The target is a winged helix-turn-helix domain-containing protein from Desulfosarcina.

Target sequence: MQSEPDKKIALKQLRQERRQSIKKATAAMKAQRKTIKAIEASLSNGAATVPEIAVRAGIPTDEALWFIATMKKYGQVVEEGKDGGYYRYTSIHAEAEDKKTGDRP

Starting nanobody binder, numbered sequentially along its chain: QVQLVESGGGLVQAGGSLRLSCAASGSISNTIAVGWYRQAPGKERELVAAIIGEDELYYADSVKGRFTISRDNAKNTVYLQMNSLKPEDTAVYYCNFLEPDRRYGRPLQIPYWGKGTPVTVSS

This is the structural model for those sequences.
Amino acid sequence: MQSEPDKKIALKQLRQERRQSIKKATAAMKAQRKTIKAIEASLSNGAATVPEIAVRAGIPTDEALWFIATMKKYGQVVEEGKDGGYYRYTSIHAEAEDKKTGDRP
Amino acid sequence: QVQLVESGGGLVQAGGSLRLSCAASGSISNTIAVGWYRQAPGKERELVAAIIGEDELYYADSVKGRFTISRDNAKNTVYLQMNSLKPEDTAVYYCNFLEPDRRYGRPLQIPYWGKGTPVTVSS
């Protein structure tokens, strides 16, 4: 029974810290998902370079580059050749996400 | 968690060269991308060069043909070779690494930033 009040205070502080950490991670995940959806929409009508994607999605070009790099690593986009000094990218369907959560027929 | 330390900055005459290094505290072989940014006084940070995946390269138009990004995965280090330097290249240079965020089963990313290394190019 030693330090029962101290353990209860420590547990409450840990739970509060965990809850704040979860809130921050959830907000970051939602922001990244929103950016990914904007990029996917920018590619719905055909392949584009990163600067074109950035304009269409309304985000800075370096942000578009980083998200395209991430989406390429996970198989959601692929290169379709070059246009000038830039690769053109096209969307490929992510297996379950695109087929299940698309714009709904 | 990855820590990044840049080095190799300093003062150089216009037309000269510098090689920046960015040492990572962990492996860089599985990163989404690595890059160099710069920020001049009173200006926003701009992406200067990047390696995407294994070998896809990006350069800002203002540095094409003068700067070369490279990496050595065995040393966990990224380099920026800067040739034909101009006073306009004066800035603090930051490396950044982009790692996958695998916590949620989605293609998310975690950026890491170095503290910066100053470069001054005198006329």

Every structure and binding outcome described here comes from computational prediction rather than measurement.

## Trial 1: Positions 103 and 111

What does Arg103→Pro + Pro111→His, in the binder's CDR3 loop, do to the starting design?

Computed binding goes up, and this becomes the running best. Position 103 gives up a faint touch on target Ala25, while His111 packs against target Trp66, where proline made no lasting contact. Binder Asp55 and Glu56 also gain hydrogen bonds to target Tyr87, although Glu56 loses its salt bridge to target Lys72. The added ring packing and hydrogen bonds plausibly help, but neither mutation can be credited alone.

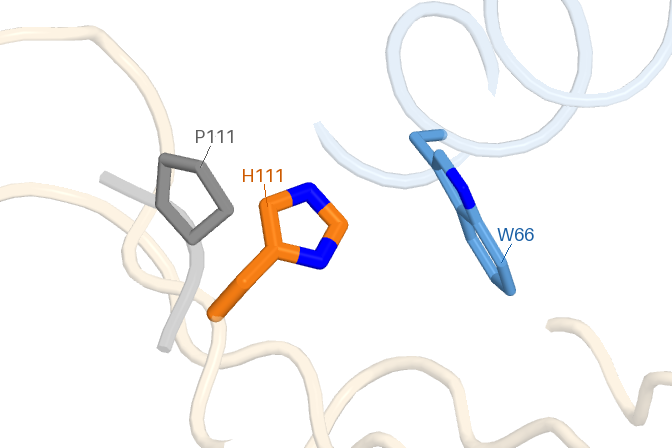
Pro111→His beside target Trp66, with the old side chain in gray, the new one in orange and the target in blue. Each close-up shows one of several predicted models, with close polar atoms joined by dashes; the description keeps to bonds found in a majority of the models.

## Trial 2: Positions 35 and 109

How does Gly35→Val + Gln109→Thr fare?

The calculation disfavors it, so it is dropped. In CDR3, Gln109 lies against target Trp66 and Phe67 and hydrogen-bonds to Thr70, whereas the shorter threonine only packs against Thr70. Val35 in CDR1 merely grazes the target, and binder Ala33, Leu47 and Ala50 all lose their packing on Trp66. Either lost reach or added bulk could be responsible.

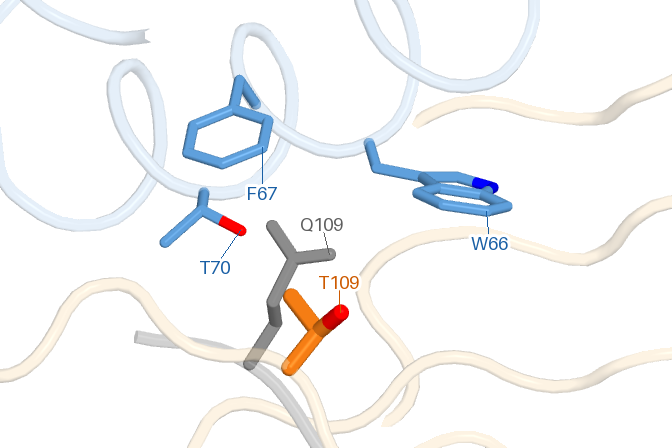
Gln109→Thr with target Trp66, Phe67 and Thr70.

## Trial 3: Position 56

What follows from Glu56→Tyr in CDR2?

Computed binding falls sharply, and the running best stands. Glu56 hydrogen-bonds to target Tyr89 and to the backbone of target Tyr87. Tyrosine rests against target Leu65 and Tyr87 but makes neither bond, which suggests that packing cannot replace a well-placed acceptor beside this strand.

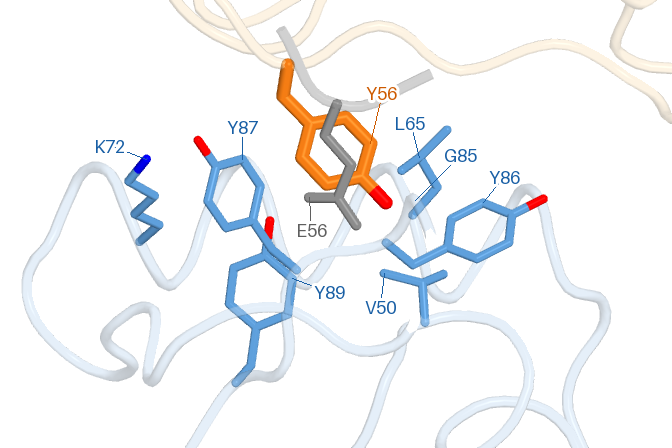
Glu56→Tyr among target Leu65, Tyr87 and Tyr89.

## Trial 4: Positions 52 and 108

What is the effect of Ile52→Met + Leu108→Val?

Computed binding stays about level, and the pair is not kept. Met52 in CDR2 retains isoleucine's contacts with target Leu65 and Ala69 and extends to Ile68 and Tyr89. Val108 in CDR3 meets target Gln32 just as leucine does. Both swaps preserve hydrophobic character, and the wider reach brings no net gain.

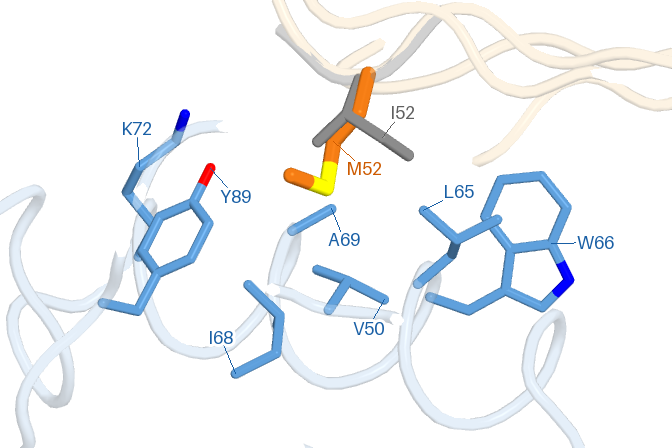
Ile52→Met with target Leu65, Ile68, Ala69 and Tyr89.

## Trial 5: Positions 33, 50, 58 and 109

How does the design respond to Ala33→Phe + Ala50→Leu + Tyr58→Ile + Gln109→Tyr?

The set is expected to hurt greatly and is discarded. No reliable binding pose emerges, so only the old contacts offer clues. Binder Ala33, Ala50 and Gln109 all touch target Trp66, while Tyr58 covers target Thr61, Leu65 and Tyr86. Larger side chains may crowd the tryptophan, but no single cause is isolated.

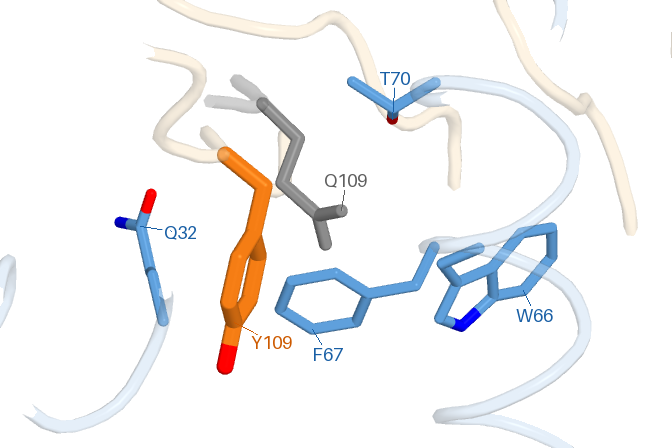
Gln109→Tyr, overlaid on the earlier design's pose, with target Gln32, Trp66, Phe67 and Thr70.

## Trial 6: Positions 57 and 100

Where does Leu57→Glu + Pro100→Tyr leave the design?

The calculation has no real preference, and the running best is unchanged. Position 57 in CDR2 only brushes target Gly85 and Tyr86 with either side chain. In CDR3, Pro100 contacts target Lys73 and Tyr74, while tyrosine contacts Thr70 and Tyr74, apparently an even trade.

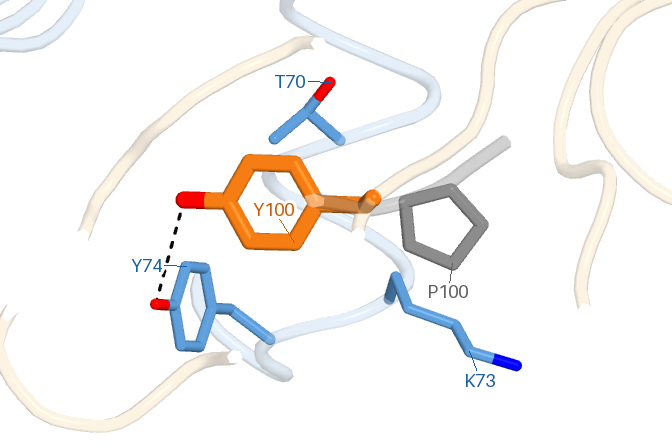
Pro100→Tyr beside target Thr70, Lys73 and Tyr74.

## Trial 7: Position 111

What happens with His111→Ile in CDR3?

It is expected to make little difference, so histidine stays. His111 packs against target Trp66, which isoleucine only skims. That packing therefore seems dispensable, a caution against attributing the first trial's gain to the histidine ring.

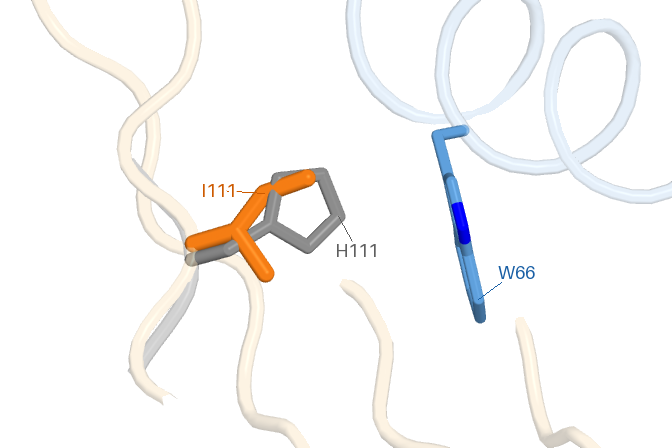
His111→Ile next to target Trp66.

## Trial 8: Positions 32 and 35

What does Ile32→Lys + Gly35→Arg do in CDR1?

It is strongly disfavored by the calculation and is set aside. The variant cannot be placed on the target with confidence. Binder Ile32 had rested on target Ala69, Thr70 and Lys73, so a lysine there could meet charge repulsion. Arginine at 35 may also be too bulky for a site near target Trp66.

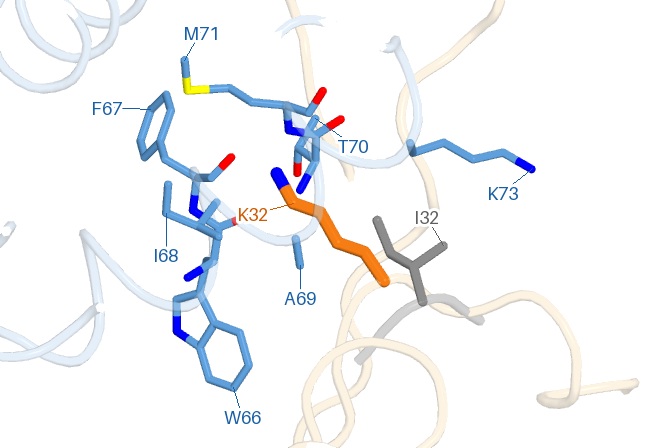
Ile32→Lys, overlaid on the earlier design's pose, near target Ala69, Thr70 and Lys73.

## Trial 9: Position 33

How does Ala33→Lys in CDR1 turn out?

Computed binding drops steeply, and alanine is retained. Its methyl group sits against target Trp66, whereas the lysine variant yields no dependable pose. A likely reason is the cost of burying a long, charged side chain beside the indole ring.

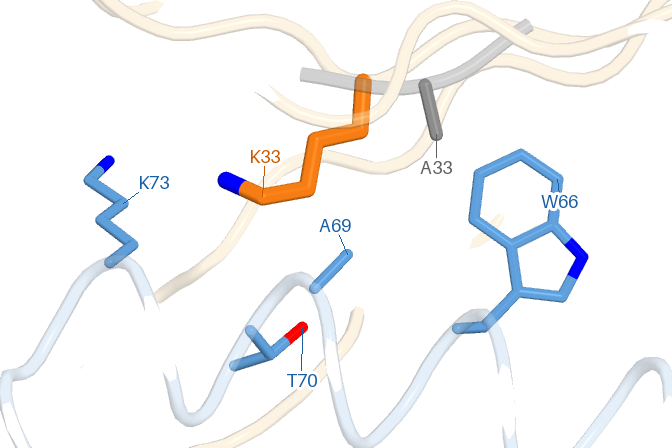
Ala33→Lys with target Trp66, Ala69, Thr70 and Lys73.

## Trial 10: Positions 50, 56, 57 and 98

What comes of Ala50→Arg + Glu56→Asp + Leu57→Lys + Leu98→Val?

The combination is expected to hurt badly and goes no further. Its pose is too uncertain to read contacts from. In the running best, Ala50 and Leu98 touch target Trp66, and Glu56 bonds to target Tyr87 and Tyr89. Arginine might crowd the tryptophan, and valine and aspartate might fall short of their partners, but these effects cannot be separated.

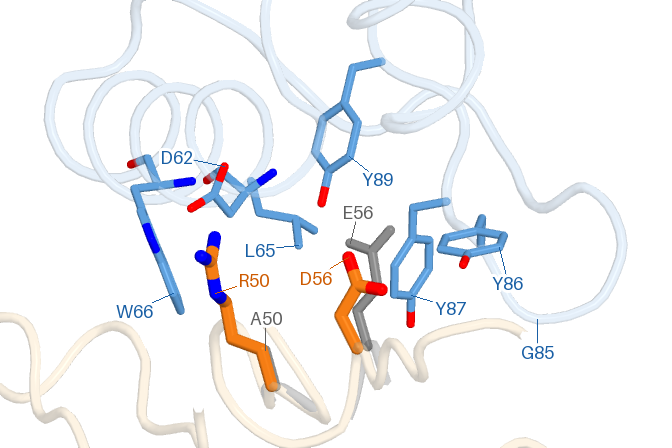
Glu56→Asp + Ala50→Arg, overlaid on the earlier design's pose, with target Asp62, Trp66, Tyr87 and Tyr89.

## Trial 11: Positions 50 and 108

How does Ala50→Pro + Leu108→His compare with the running best?

Computed binding goes far down, and neither mutation is kept. Locally both add packing: Pro50 touches target Leu65 as well as Trp66, and His108 touches target Met29 as well as Gln32. However, binder Asp55 and Glu56 lose their hydrogen bonds to target Tyr87. Proline's constrained backbone may shift CDR2, though it is not tested alone.

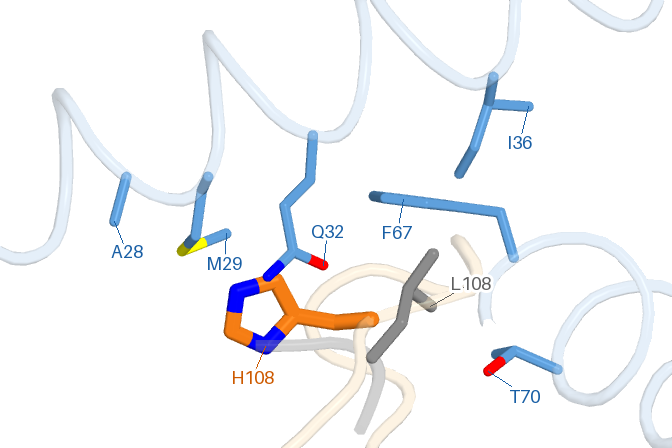
Leu108→His near target Met29 and Gln32.

## Trial 12: Position 107

What difference does Pro107→Thr make in CDR3?

It is neither favored nor disfavored by the calculation, and proline remains. Pro107 makes only glancing contact with target Gln32, while threonine settles against target Thr70 and Met71. The contacts do not explain why this brings no gain.

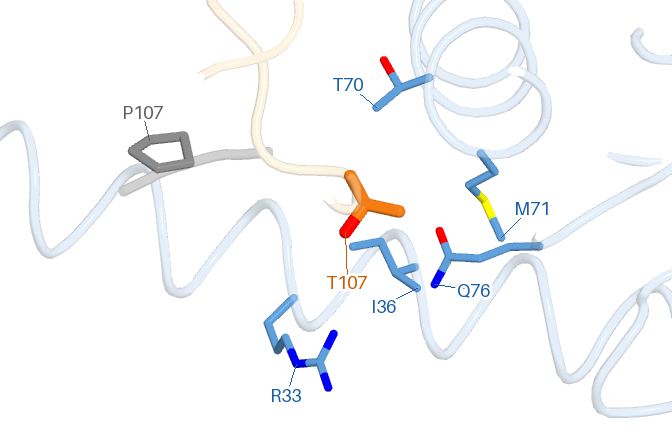
Pro107→Thr, with the old binder overlaid on the new pose, near target Thr70 and Met71.

## Trial 13: Position 98

What is the result of Leu98→Phe in CDR3?

It is expected to hurt, so leucine stays. Both side chains contact target Trp66, but with phenylalanine other packing disappears: binder Ile32 leaves target Thr70, binder Ala50 leaves Trp66, and binder Pro100 leaves target Tyr74. The larger, rigid ring may prop the surfaces apart.

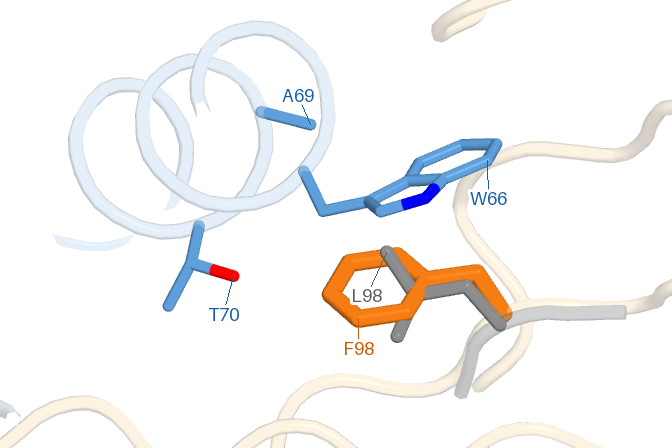
Leu98→Phe with target Trp66, Ala69 and Thr70.

## Trial 14: Position 56

How does Glu56→Leu in CDR2 fare?

The calculation heavily disfavors it, and glutamate is retained. Leucine still touches target Tyr87, but its side chain cannot reproduce the hydrogen bonds to that residue's backbone and to target Tyr89. Binder Asp55 loses its hold on Tyr87 too. Together with the tyrosine result, this points to hydrogen bonding as the main contribution of Glu56.

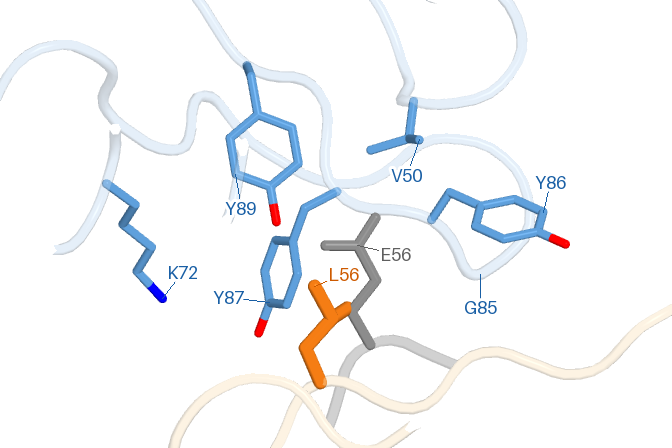
Glu56→Leu beside target Tyr86, Tyr87 and Tyr89.

## Trial 15: Positions 33 and 108

What does Ala33→Gln + Leu108→Ala do?

Computed binding hardly moves, and the pair is not adopted. Gln33 exchanges alanine's contact with target Trp66 for packing on target Leu65 and a hydrogen bond to its backbone. Ala108 has only light contact with target Gln32 and Thr70. Meanwhile, binder Tyr37 loses its bond to target Asp62, and binder Leu47 and Ala50 come off Trp66. Position 33 can evidently hold more than a methyl group, perhaps because the new bond offsets these losses.

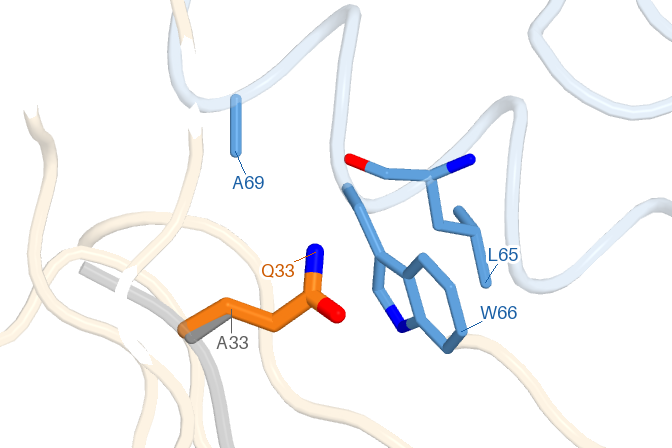
Ala33→Gln with target Leu65, Trp66 and Ala69.

## Trial 16: Positions 32, 100, 102 and 103

What follows from Ile32→Val + Pro100→Val + Arg102→Leu + Pro103→Phe?

The set is favored by the calculation and becomes the running best. CDR3 positions 102 and 103 previously had no lasting contact, but now Leu102 lies against target Tyr74, and Phe103 against target Ala25 and Met29. Binder Val32 keeps target Ala69 and Lys73, while Val100 covers target Thr70 and Tyr74. Binder Gln109 also gains a backbone hydrogen bond to target Gln32. Broader hydrophobic coverage of the helices is a reasonable explanation, with the credit belonging to the group.

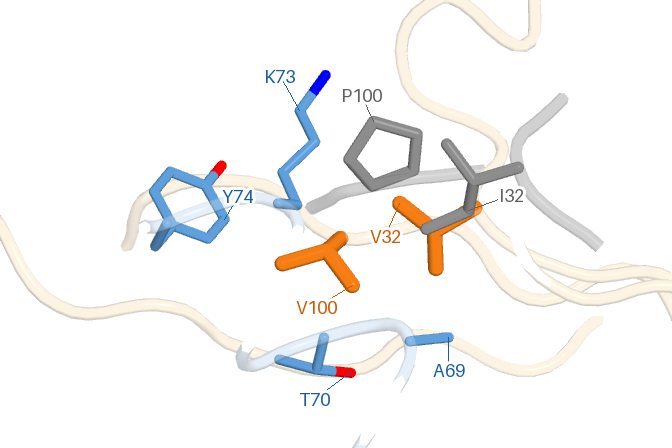
Ile32→Val + Pro100→Val with target Ala69, Thr70, Lys73 and Tyr74.

## Trial 17: Position 108

What is the effect of Leu108→Gln in CDR3?

Computed binding is essentially unchanged, and leucine stays. In this running best, Leu108 packs against target Met29, whereas glutamine just grazes target Gln32. Binder Gln109 also loses its contacts with that target residue, so these interactions seem to carry little weight.

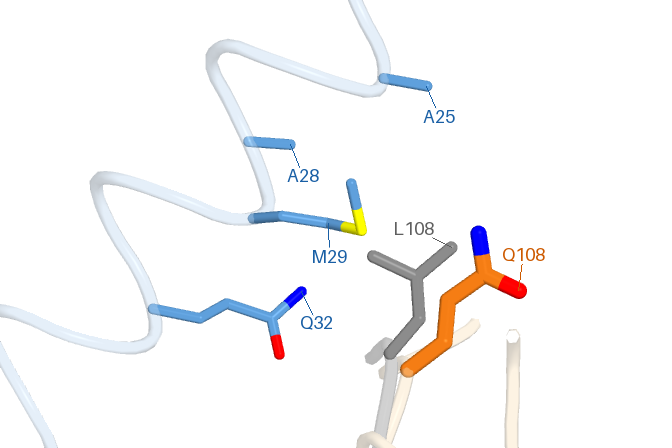
Leu108→Gln near target Ala25, Ala28, Met29 and Gln32.

## Trial 18: Position 106

How does the design respond to Arg106→Phe in CDR3?

The mutation is expected to help and joins the running best. Arginine touches target Met29 but holds its positive charge near target Arg33. Phenylalanine packs across target Met29, Gln32, Arg33 and Ile36, probably relieving repulsion while covering more of the helix. Binder Phe103 and Pro107 also gain contacts with target Thr26 and Thr70, respectively, and binder Asn30 gains a hydrogen bond to target Tyr74.

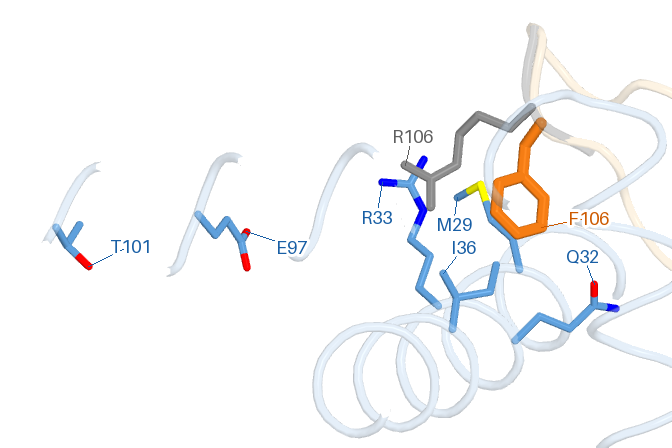
Arg106→Phe with target Met29, Gln32, Arg33 and Ile36.

## Trial 19: Positions 30, 32, 58 and 109

What comes of Asn30→Trp + Val32→Glu + Tyr58→Met + Gln109→Ala?

Computed binding declines by a wide margin, and the set is dropped. Trp30 loses asparagine's hydrogen bonds to target Lys73 and Tyr74. Ala109 keeps the backbone bond to target Gln32 but gives up glutamine's packing and its bond to target Thr70. Binder Glu32 does form a salt bridge with Lys73, and Met58 trades target Thr61 for Val50 and Pro51. The losses appear to outweigh these gains, though each mutation's share is unknown.

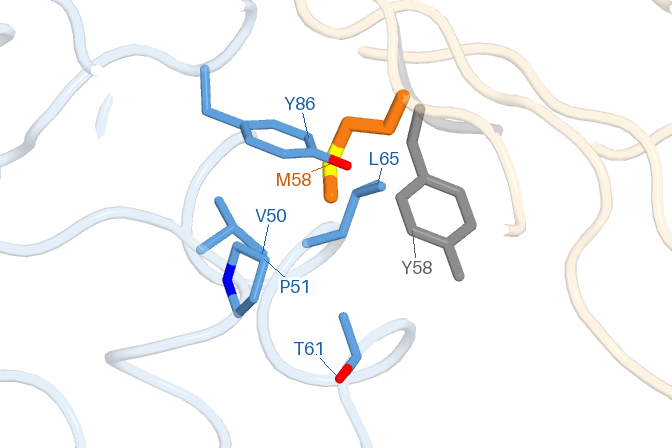
Tyr58→Met among target Val50, Pro51, Thr61, Leu65 and Tyr86.

## What this target wants

The best design overall comes from trial 18, and its predicted binding is far better than the starting design's. With the mutations of trials 1, 16 and 18, it differs from the start by Ile32→Val + Pro100→Val + Arg102→Leu + Arg103→Phe + Arg106→Phe + Pro111→His.

Final sequence: QVQLVESGGGLVQAGGSLRLSCAASGSISNTVAVGWYRQAPGKERELVAAIIGEDELYYADSVKGRFTISRDNAKNTVYLQMNSLKPEDTAVYYCNFLEVDLFYGFPLQIHYWGKGTPVTVSS

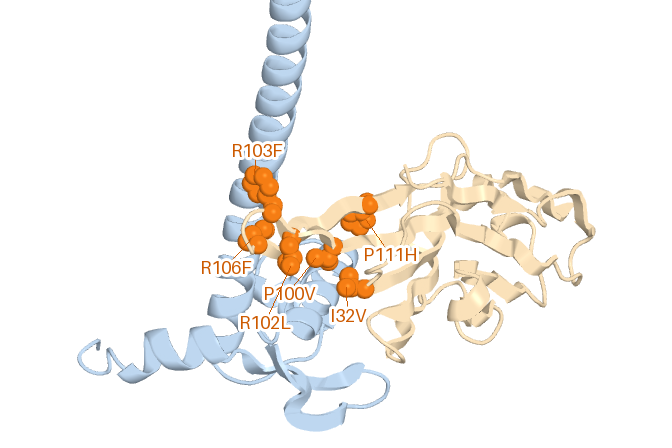
The whole final complex, with the target in pale blue, the binder in pale orange and side chains that differ from the start as orange spheres.

The predictions favor a snug fit around target Trp66, supplied by binder Ala33, Ala50, Leu98 and the framework residues Tyr37 and Leu47. Lysine at 33 and phenylalanine at 98 are each disfavored, although glutamine at 33 is tolerated alongside Leu108→Ala. Keeping Gly35 and Ala50 small looks prudent, but their replacements appear only in combinations.

They also favor keeping specific hydrogen bonds. The clearest case is binder Glu56 against target Tyr87 and Tyr89, where tyrosine and leucine both carry a large predicted cost. Binder Gln109 at target Thr70 and binder Asn30 at target Lys73 and Tyr74 also look worth preserving, on the weaker evidence of combined mutations.

Along the target's helices, the predictions favor hydrophobic CDR3 side chains: Val100 and Leu102 at target Tyr74, Phe103 at target Ala25 and Thr26, and Phe106 across target Met29 to Ile36. Only Phe106 is tested alone, and it suggests avoiding positive charge beside target Arg33. Binder positions 52, 57, 107, 108 and 111 accept some substitutions with little computed change. Across the interface, the predictions favor extra packing only when the fit around Trp66 and the CDR2 hydrogen bonds survive.